# Changing a minibinder against a bacterial NAD(P)-binding domain-containing protein

The target is a bacterial NAD(P)-binding domain-containing protein.

Target sequence: MNIAIFGATGFSGKDILHEVLAQNHKVTILVRNISAITIQHPNLTILQGNVLNATDVAKALTNQDVVINSLGVGGKGDGKPTTFISDATKIIVEEMEKQKVPRLIAMSNIGAGNSVAFQPKLFTKFILPYFMKWLQVIIDDKNRMEPIIMQSSLQWIILRFPNITDKPAKKTISTSLDGECLKMSITNKDVASFMVKQITDDTFLRQAPSVSN

Starting binder sequence: SREIVEGYAEMMLDIFKNMNPKERAEVKAKAEDLLEKALADEENRDEEFIAFLQVLLELIDEQLAAEAQ

All structures and binding effects described here are predicted by computer, not measured in a laboratory.

## 1. M19R+E48L+L53F

M19R+E48L+L53F is predicted to impair binding relative to the starting design. Originally, binder M19 rests against target F131, binder E48 lies against target L122, and binder L53 grazes target F126. The variant cannot be placed reliably, so its contacts are unknown. A charged arginine may suit F131 less well than a nonpolar methionine does. The starting design is kept.

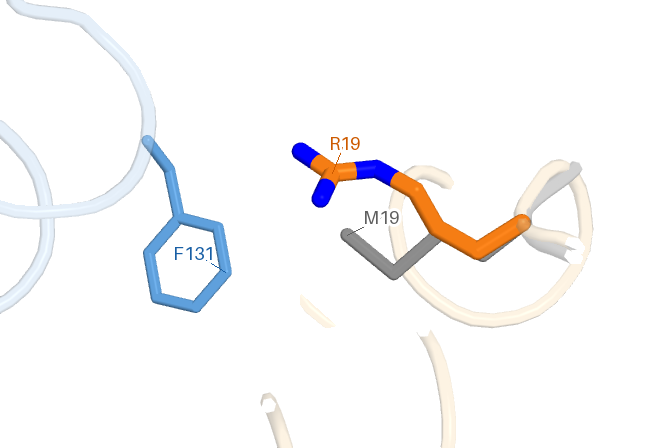
M19R near target F131, with the variant laid onto the earlier pose (old side chain gray, new one orange, target residues blue). Dashes in these pictures mark polar contacts in a single prediction; a bond that most other predictions lack is treated as absent in the text.

## 2. I4L+M19H+F49D

I4L+M19H+F49D is expected to reduce affinity and is dropped. In the starting binder, I4 meets target P120, M19 meets target F131, and F49, in helix 3, covers target L122, K125 and F126. No dependable pose emerges for the variant. Burying aspartate's charge in this largely nonpolar patch could be costly, although the other changes may contribute.

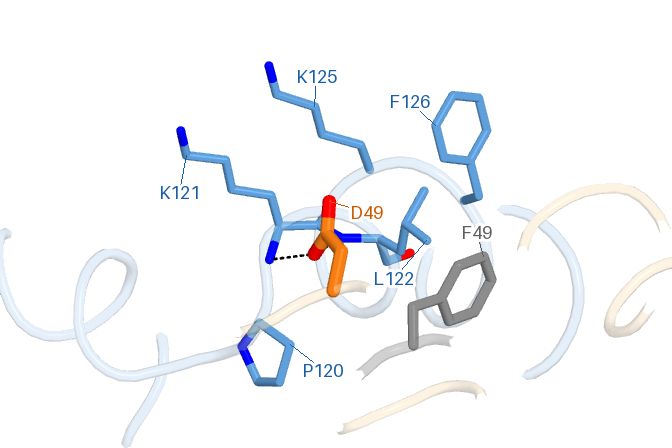
F49D with target P120, K121, L122, K125 and F126.

## 3. I4E+E48K

With I4E+E48K, predicted binding weakens, so the starting design stays. The binder's isoleucine beside target P120 becomes charged, and its charge beside target L122 is reversed. The new arrangement is uncertain, but glutamate is plausibly a poor partner for the hydrocarbon ring of proline.

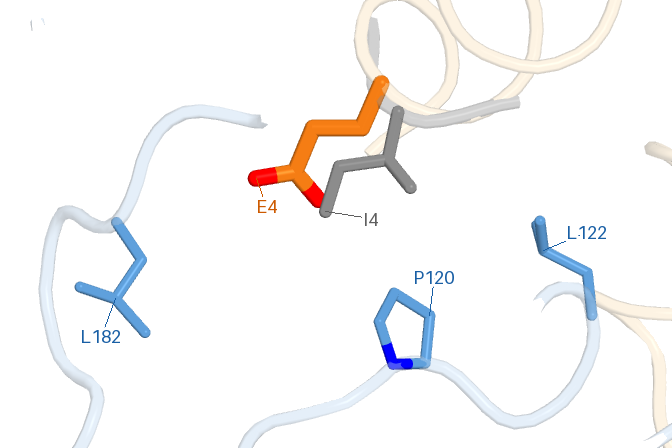
I4E laid onto the earlier pose, near target P120, L122 and L182.

## 4. I4V+K30Y+L53R

A large loss of affinity is expected from I4V+K30Y+L53R, which is discarded. Binder K30, in helix 2, originally lies along target Y130 and hydrogen-bonds to it. A rigid tyrosine may not reproduce that fit, while the new valine offers less surface to target P120 and the arginine brings charge near target F126. Without a reliable pose, these remain possibilities.

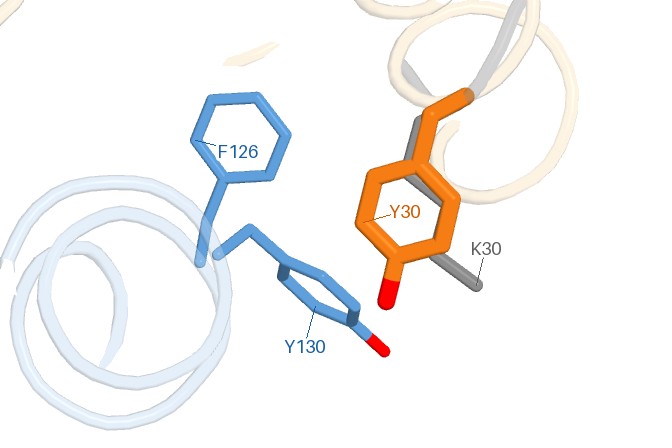
K30Y laid onto the earlier pose, beside target F126 and Y130.

## 5. R24Q+L39Q+E67Q

R24Q+L39Q+E67Q is predicted to improve binding greatly and becomes the best design so far. None of these positions, in binder helices 2 and 3, contacts the target steadily before or after, yet the pose shifts. Binder M12 gains target M132, binder L34 gains target F131, and binder K30 hydrogen-bonds to the backbone of target Y130. Meanwhile, binder Y8, M11 and M19 lose target L122, I127 and F131, respectively. The effect appears indirect, and the contacts do not reveal which glutamine matters.

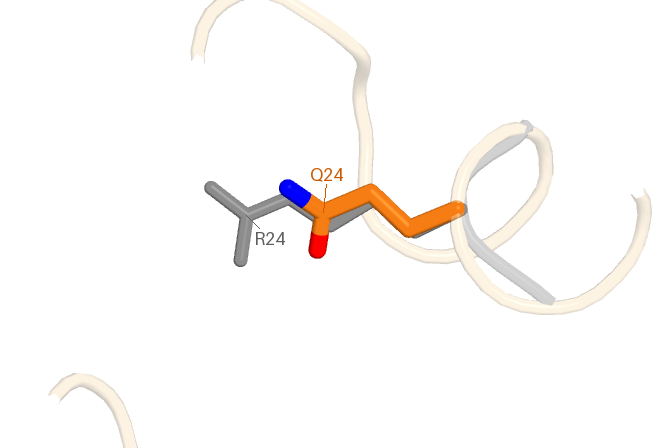
R24Q with the old binder laid onto the new pose and no target residue close enough to draw.

## 6. I15M+D46E+F52Y

Added to variant 5, I15M+D46E+F52Y is expected to reduce affinity sharply and is not kept. Binder F52, in helix 3, touches target L122, I127 and F131, whereas tyrosine retains only L122 in a shifted pose. Its hydroxyl may be unwelcome among these nonpolar groups. Binder position 15 also loosens its contact with target M132. In the binder's loop, E46 trades contact with target F126 for salt bridges to target K121 and K125, which apparently do not compensate.

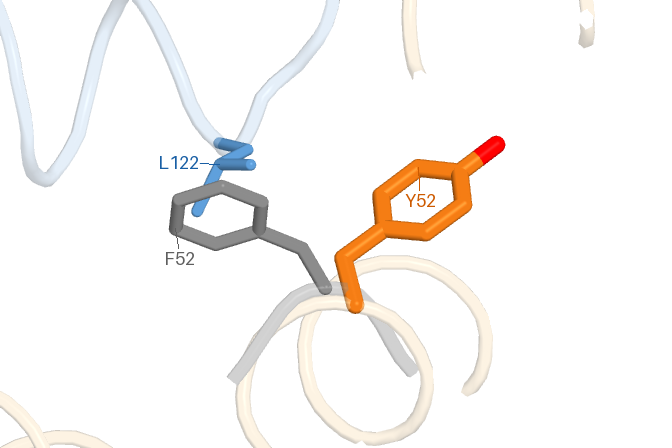
F52Y beside target L122, with the old binder laid onto the new pose.

## 7. I4L+Y8R+F52Y

I4L+Y8R+F52Y is predicted to impair binding severely, leaving variant 5 in place. There, binder Y8 in helix 1 nestles among target P120, F123, I127 and M184, the last of which also meets binder I4. Arginine would put a charge in this hydrophobic site, and tyrosine again adds a hydroxyl at binder position 52. Either could explain why the variant finds no clear placement.

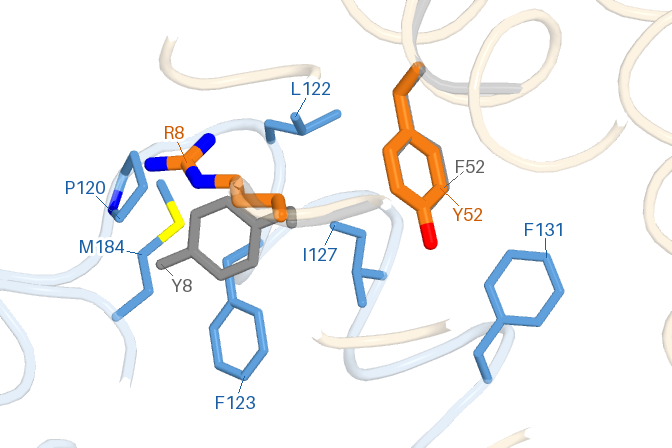
Y8R+F52Y laid onto the earlier pose, with target P120, L122, F123, I127, F131 and M184.

## 8. Y8L+M11I+E48W

For Y8L+M11I+E48W, expected affinity falls far below that of variant 5, and the changes are dropped. The new contacts are unresolved. Leucine is hydrophobic but may underfill the site of binder Y8, and branched isoleucine may not reach target M132 and N163 as flexible M11 does in the binder. Tryptophan also adds bulk beside target L122.

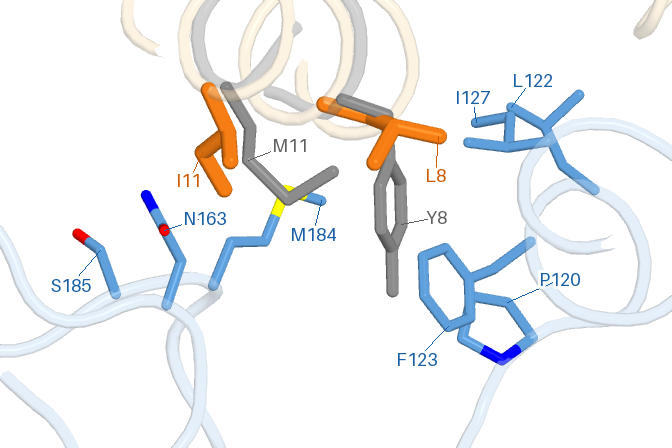
Y8L+M11I laid onto the earlier pose, with target residues including P120, F123, I127, N163 and M184.

## 9. E3F+Y8H+F49W

E3F+Y8H+F49W is expected to reduce affinity greatly, so variant 5 stands. Binder E3 only brushes target M184, leaving little contact to lose. Histidine is smaller and more polar than binder Y8, and tryptophan may crowd the place of binder F49 against target L122, F126 and Y130. The modelled pose is too uncertain to separate these effects.

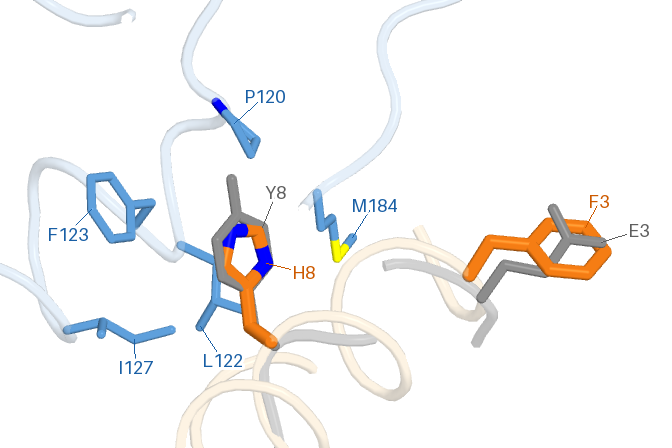
Y8H+E3F laid onto the earlier pose, with target P120, L122, F123, I127 and M184.

## 10. V5G+E48R

Much weaker binding is predicted for V5G+E48R, which is set aside. In variant 5, binder E48 rests on target L122 and binder V5 just reaches it; their replacements cannot be located with confidence. Glycine may destabilize helix 1, and arginine reverses the charge at position 48, as lysine does in variant 3.

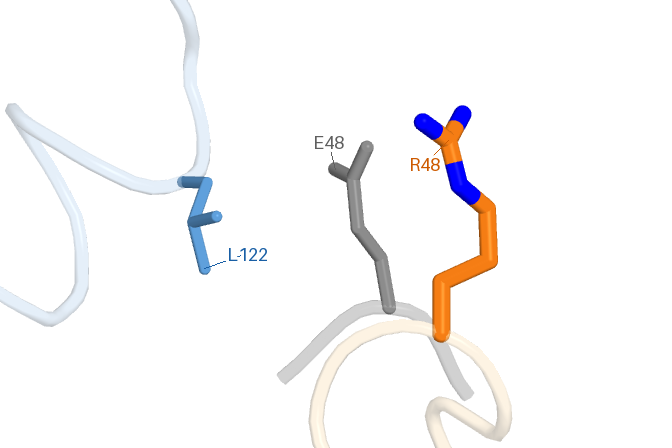
E48R laid onto the earlier pose, beside target L122.

## 11. F49I+L53V+L56F

F49I+L53V+L56F is predicted to impair binding strongly and does not replace variant 5. All three changes lie in binder helix 3. Isoleucine keeps target F126 but loses L122 and Y130, the shorter valine loses target F131, and the larger phenylalanine still only skims F131. Binder M11 exchanges target M132 for F123, and binder K30 no longer lies along target Y130. Hydrophobic character alone seems insufficient without a matching shape.

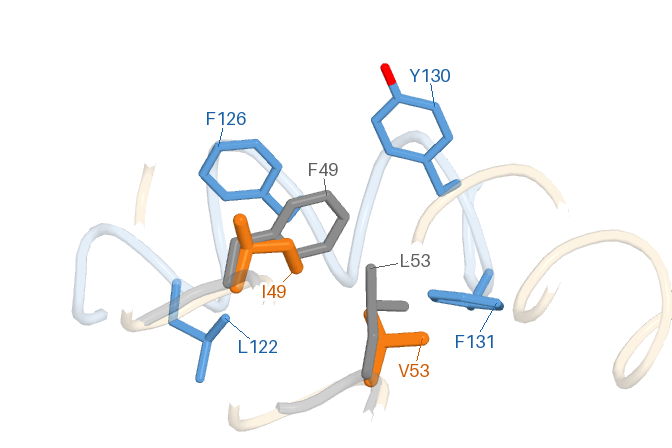
F49I+L53V with target L122, F126, Y130 and F131.

## 12. F49N+Q63E

F49N+Q63E is expected to enhance affinity over variant 5, making it the best design so far. Asparagine keeps only target F126, and binder position 63 has no steady contact in either form. However, binder F52 and L53 now settle against F126 as binder D46 leaves it, and binder M11 gains target F123. A large ring at position 49 is evidently dispensable. Neighboring side chains may compensate, including the binder's L53, which variant 11 shortens, though E63 could also contribute.

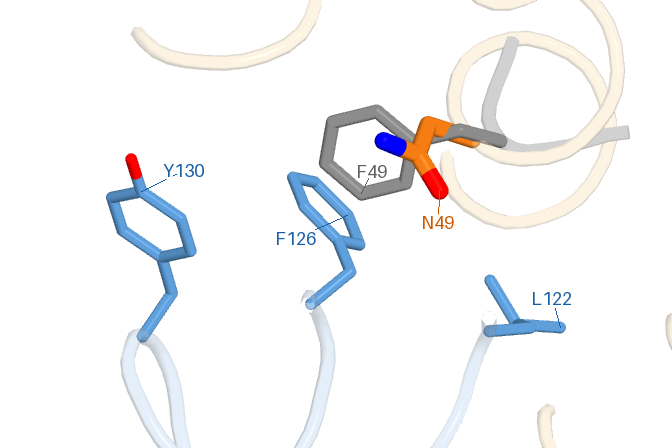
F49N with target L122, F126 and Y130.

## 13. E10D+F52Y

Made from variant 12, E10D+F52Y brings a steep drop in predicted affinity and is rejected. Binder F52 lies against target L122, F126 and I127 beforehand, while binder E10 has no steady partner on the target. No trustworthy pose results. This third loss involving F52Y suggests that the site disfavors a hydroxyl, although aspartate could also weaken helix 1.

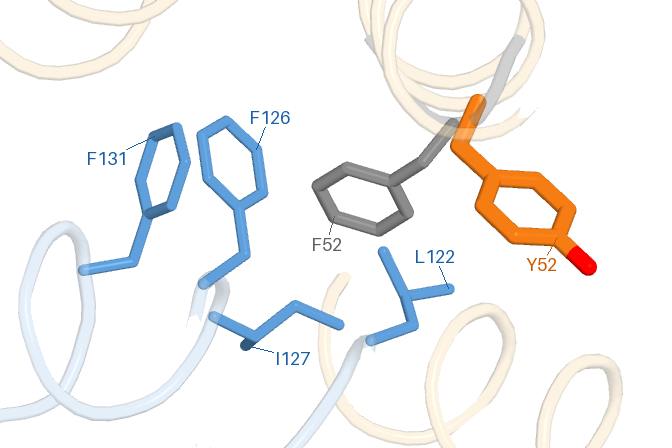
F52Y laid onto the earlier pose, with target L122, F126, I127 and F131.

## 14. K17A+E36P+R45Y

K17A+E36P+R45Y is predicted to improve binding over variant 12 and is carried forward. In the binder's loop, R45 makes no lasting contact, but tyrosine lies against target F126 and Y130 and hydrogen-bonds to Y130. Both its ring and its polar tip seem suited to this aromatic patch.

Binder D14 also gains target T165, and binder E23 forms a salt bridge with target K76, while binder M12 and E48 lose their close contacts with target I127 and L122, respectively. Binder positions 17 and 36 do not engage the target but may act indirectly, so tyrosine cannot take sole credit.

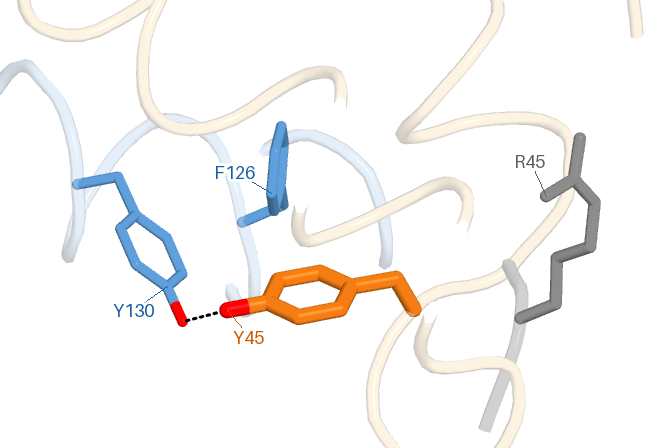
R45Y with target F126 and Y130, the old binder laid onto the new pose.

## 15. E23R+E48A+N49I

E23R+E48A+N49I is expected to reduce affinity, so variant 14 remains the best design so far. Arginine in binder helix 2 removes the salt bridge to target K76 and may repel that lysine. Binder positions 48 and 49 keep their contacts, faint with target L122 and closer with target F126, but binder Y45 loses target Y130 entirely. The missing polar interactions may account for the decline.

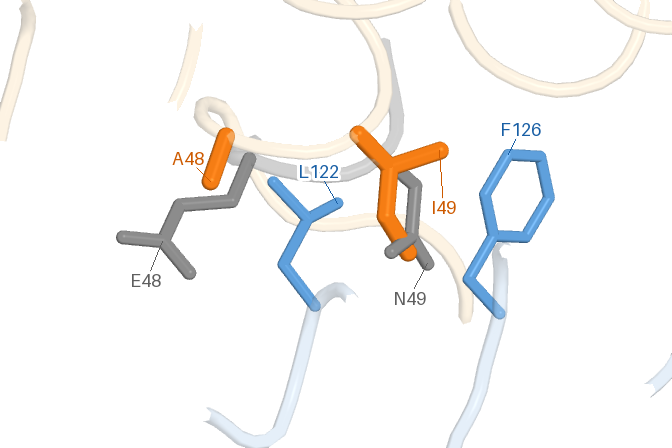
N49I+E48A with target L122 and F126.

## 16. Y45F+N49T+V55E

Y45F+N49T+V55E is predicted to impair binding greatly compared with variant 14 and is discarded. The binder adopts a different pose: its position 45 moves from target F126 and Y130 to K121 and L122, and its position 49 moves from target F126 to L122. Losing the tyrosine hydroxyl may release the loop. Binder position 55 has no steady target contact either way, though a charge there could disturb the fold.

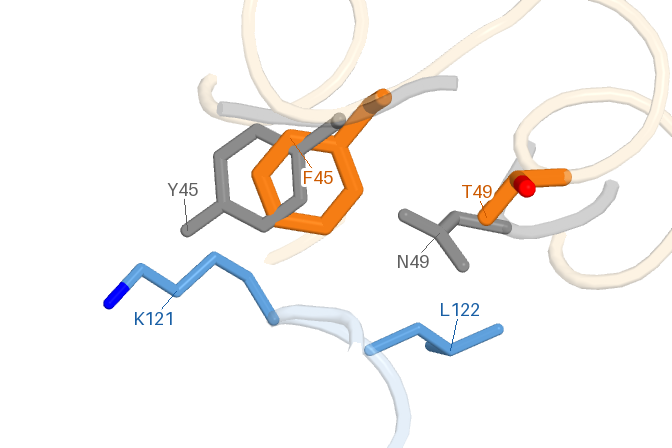
Y45F+N49T with target K121 and L122, the old binder laid onto the new pose.

## What this target wants from a binder

Variant 14 is the best overall and is predicted to bind far better than the start. It carries K17A+R24Q+E36P+L39Q+R45Y+F49N+Q63E+E67Q, and its interface is modelled with confidence.

Final binder sequence: SREIVEGYAEMMLDIFANMNPKEQAEVKAKAEDLLPKAQADEENYDEENIAFLQVLLELIDEELAAQAQ

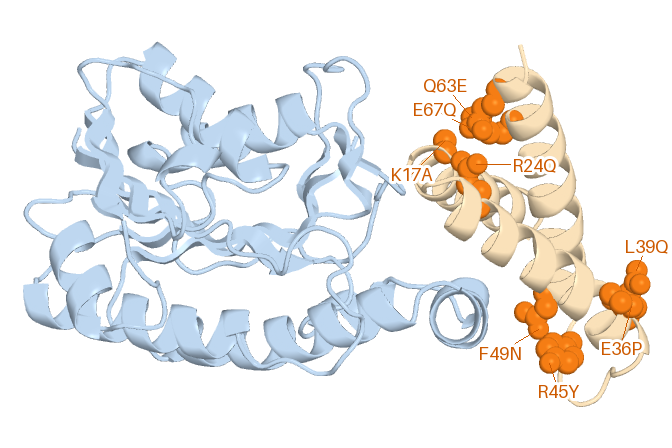
The final complex, with the target pale blue, the binder pale orange and side chains that differ from the start as orange spheres.

The predictions favor a closely fitted nonpolar face over the target's stretch from P120 to M132. On binder helix 1, this means an aromatic Y8 among target P120, F123, I127 and M184, supported by the binder's hydrophobic I4, M11, M12 and I15. On binder helix 2, nonpolar V27, A31 and L34 gather around target F131. On binder helix 3, F52 spans target L122, F126, I127 and F131, with the binder's L53 and L56 alongside and a small, neutral asparagine accommodated at position 49.

Around this core, the favored design has specific polar partners: binder Y45 and K30 hydrogen-bond to target Y130, binder D14 hydrogen-bonds to target N163, and acidic binder E23 pairs with target K76.

The predictions disfavor variants that replace binder Y8, add a hydroxyl to F52, remove it from Y45, substitute L53, or reverse the charge of E23 or E48. Each of these changes comes with others, so their individual effects are inferred. Positions outside the interface also deserve attention, since the largest predicted gain comes from changes that make no steady contact with the target.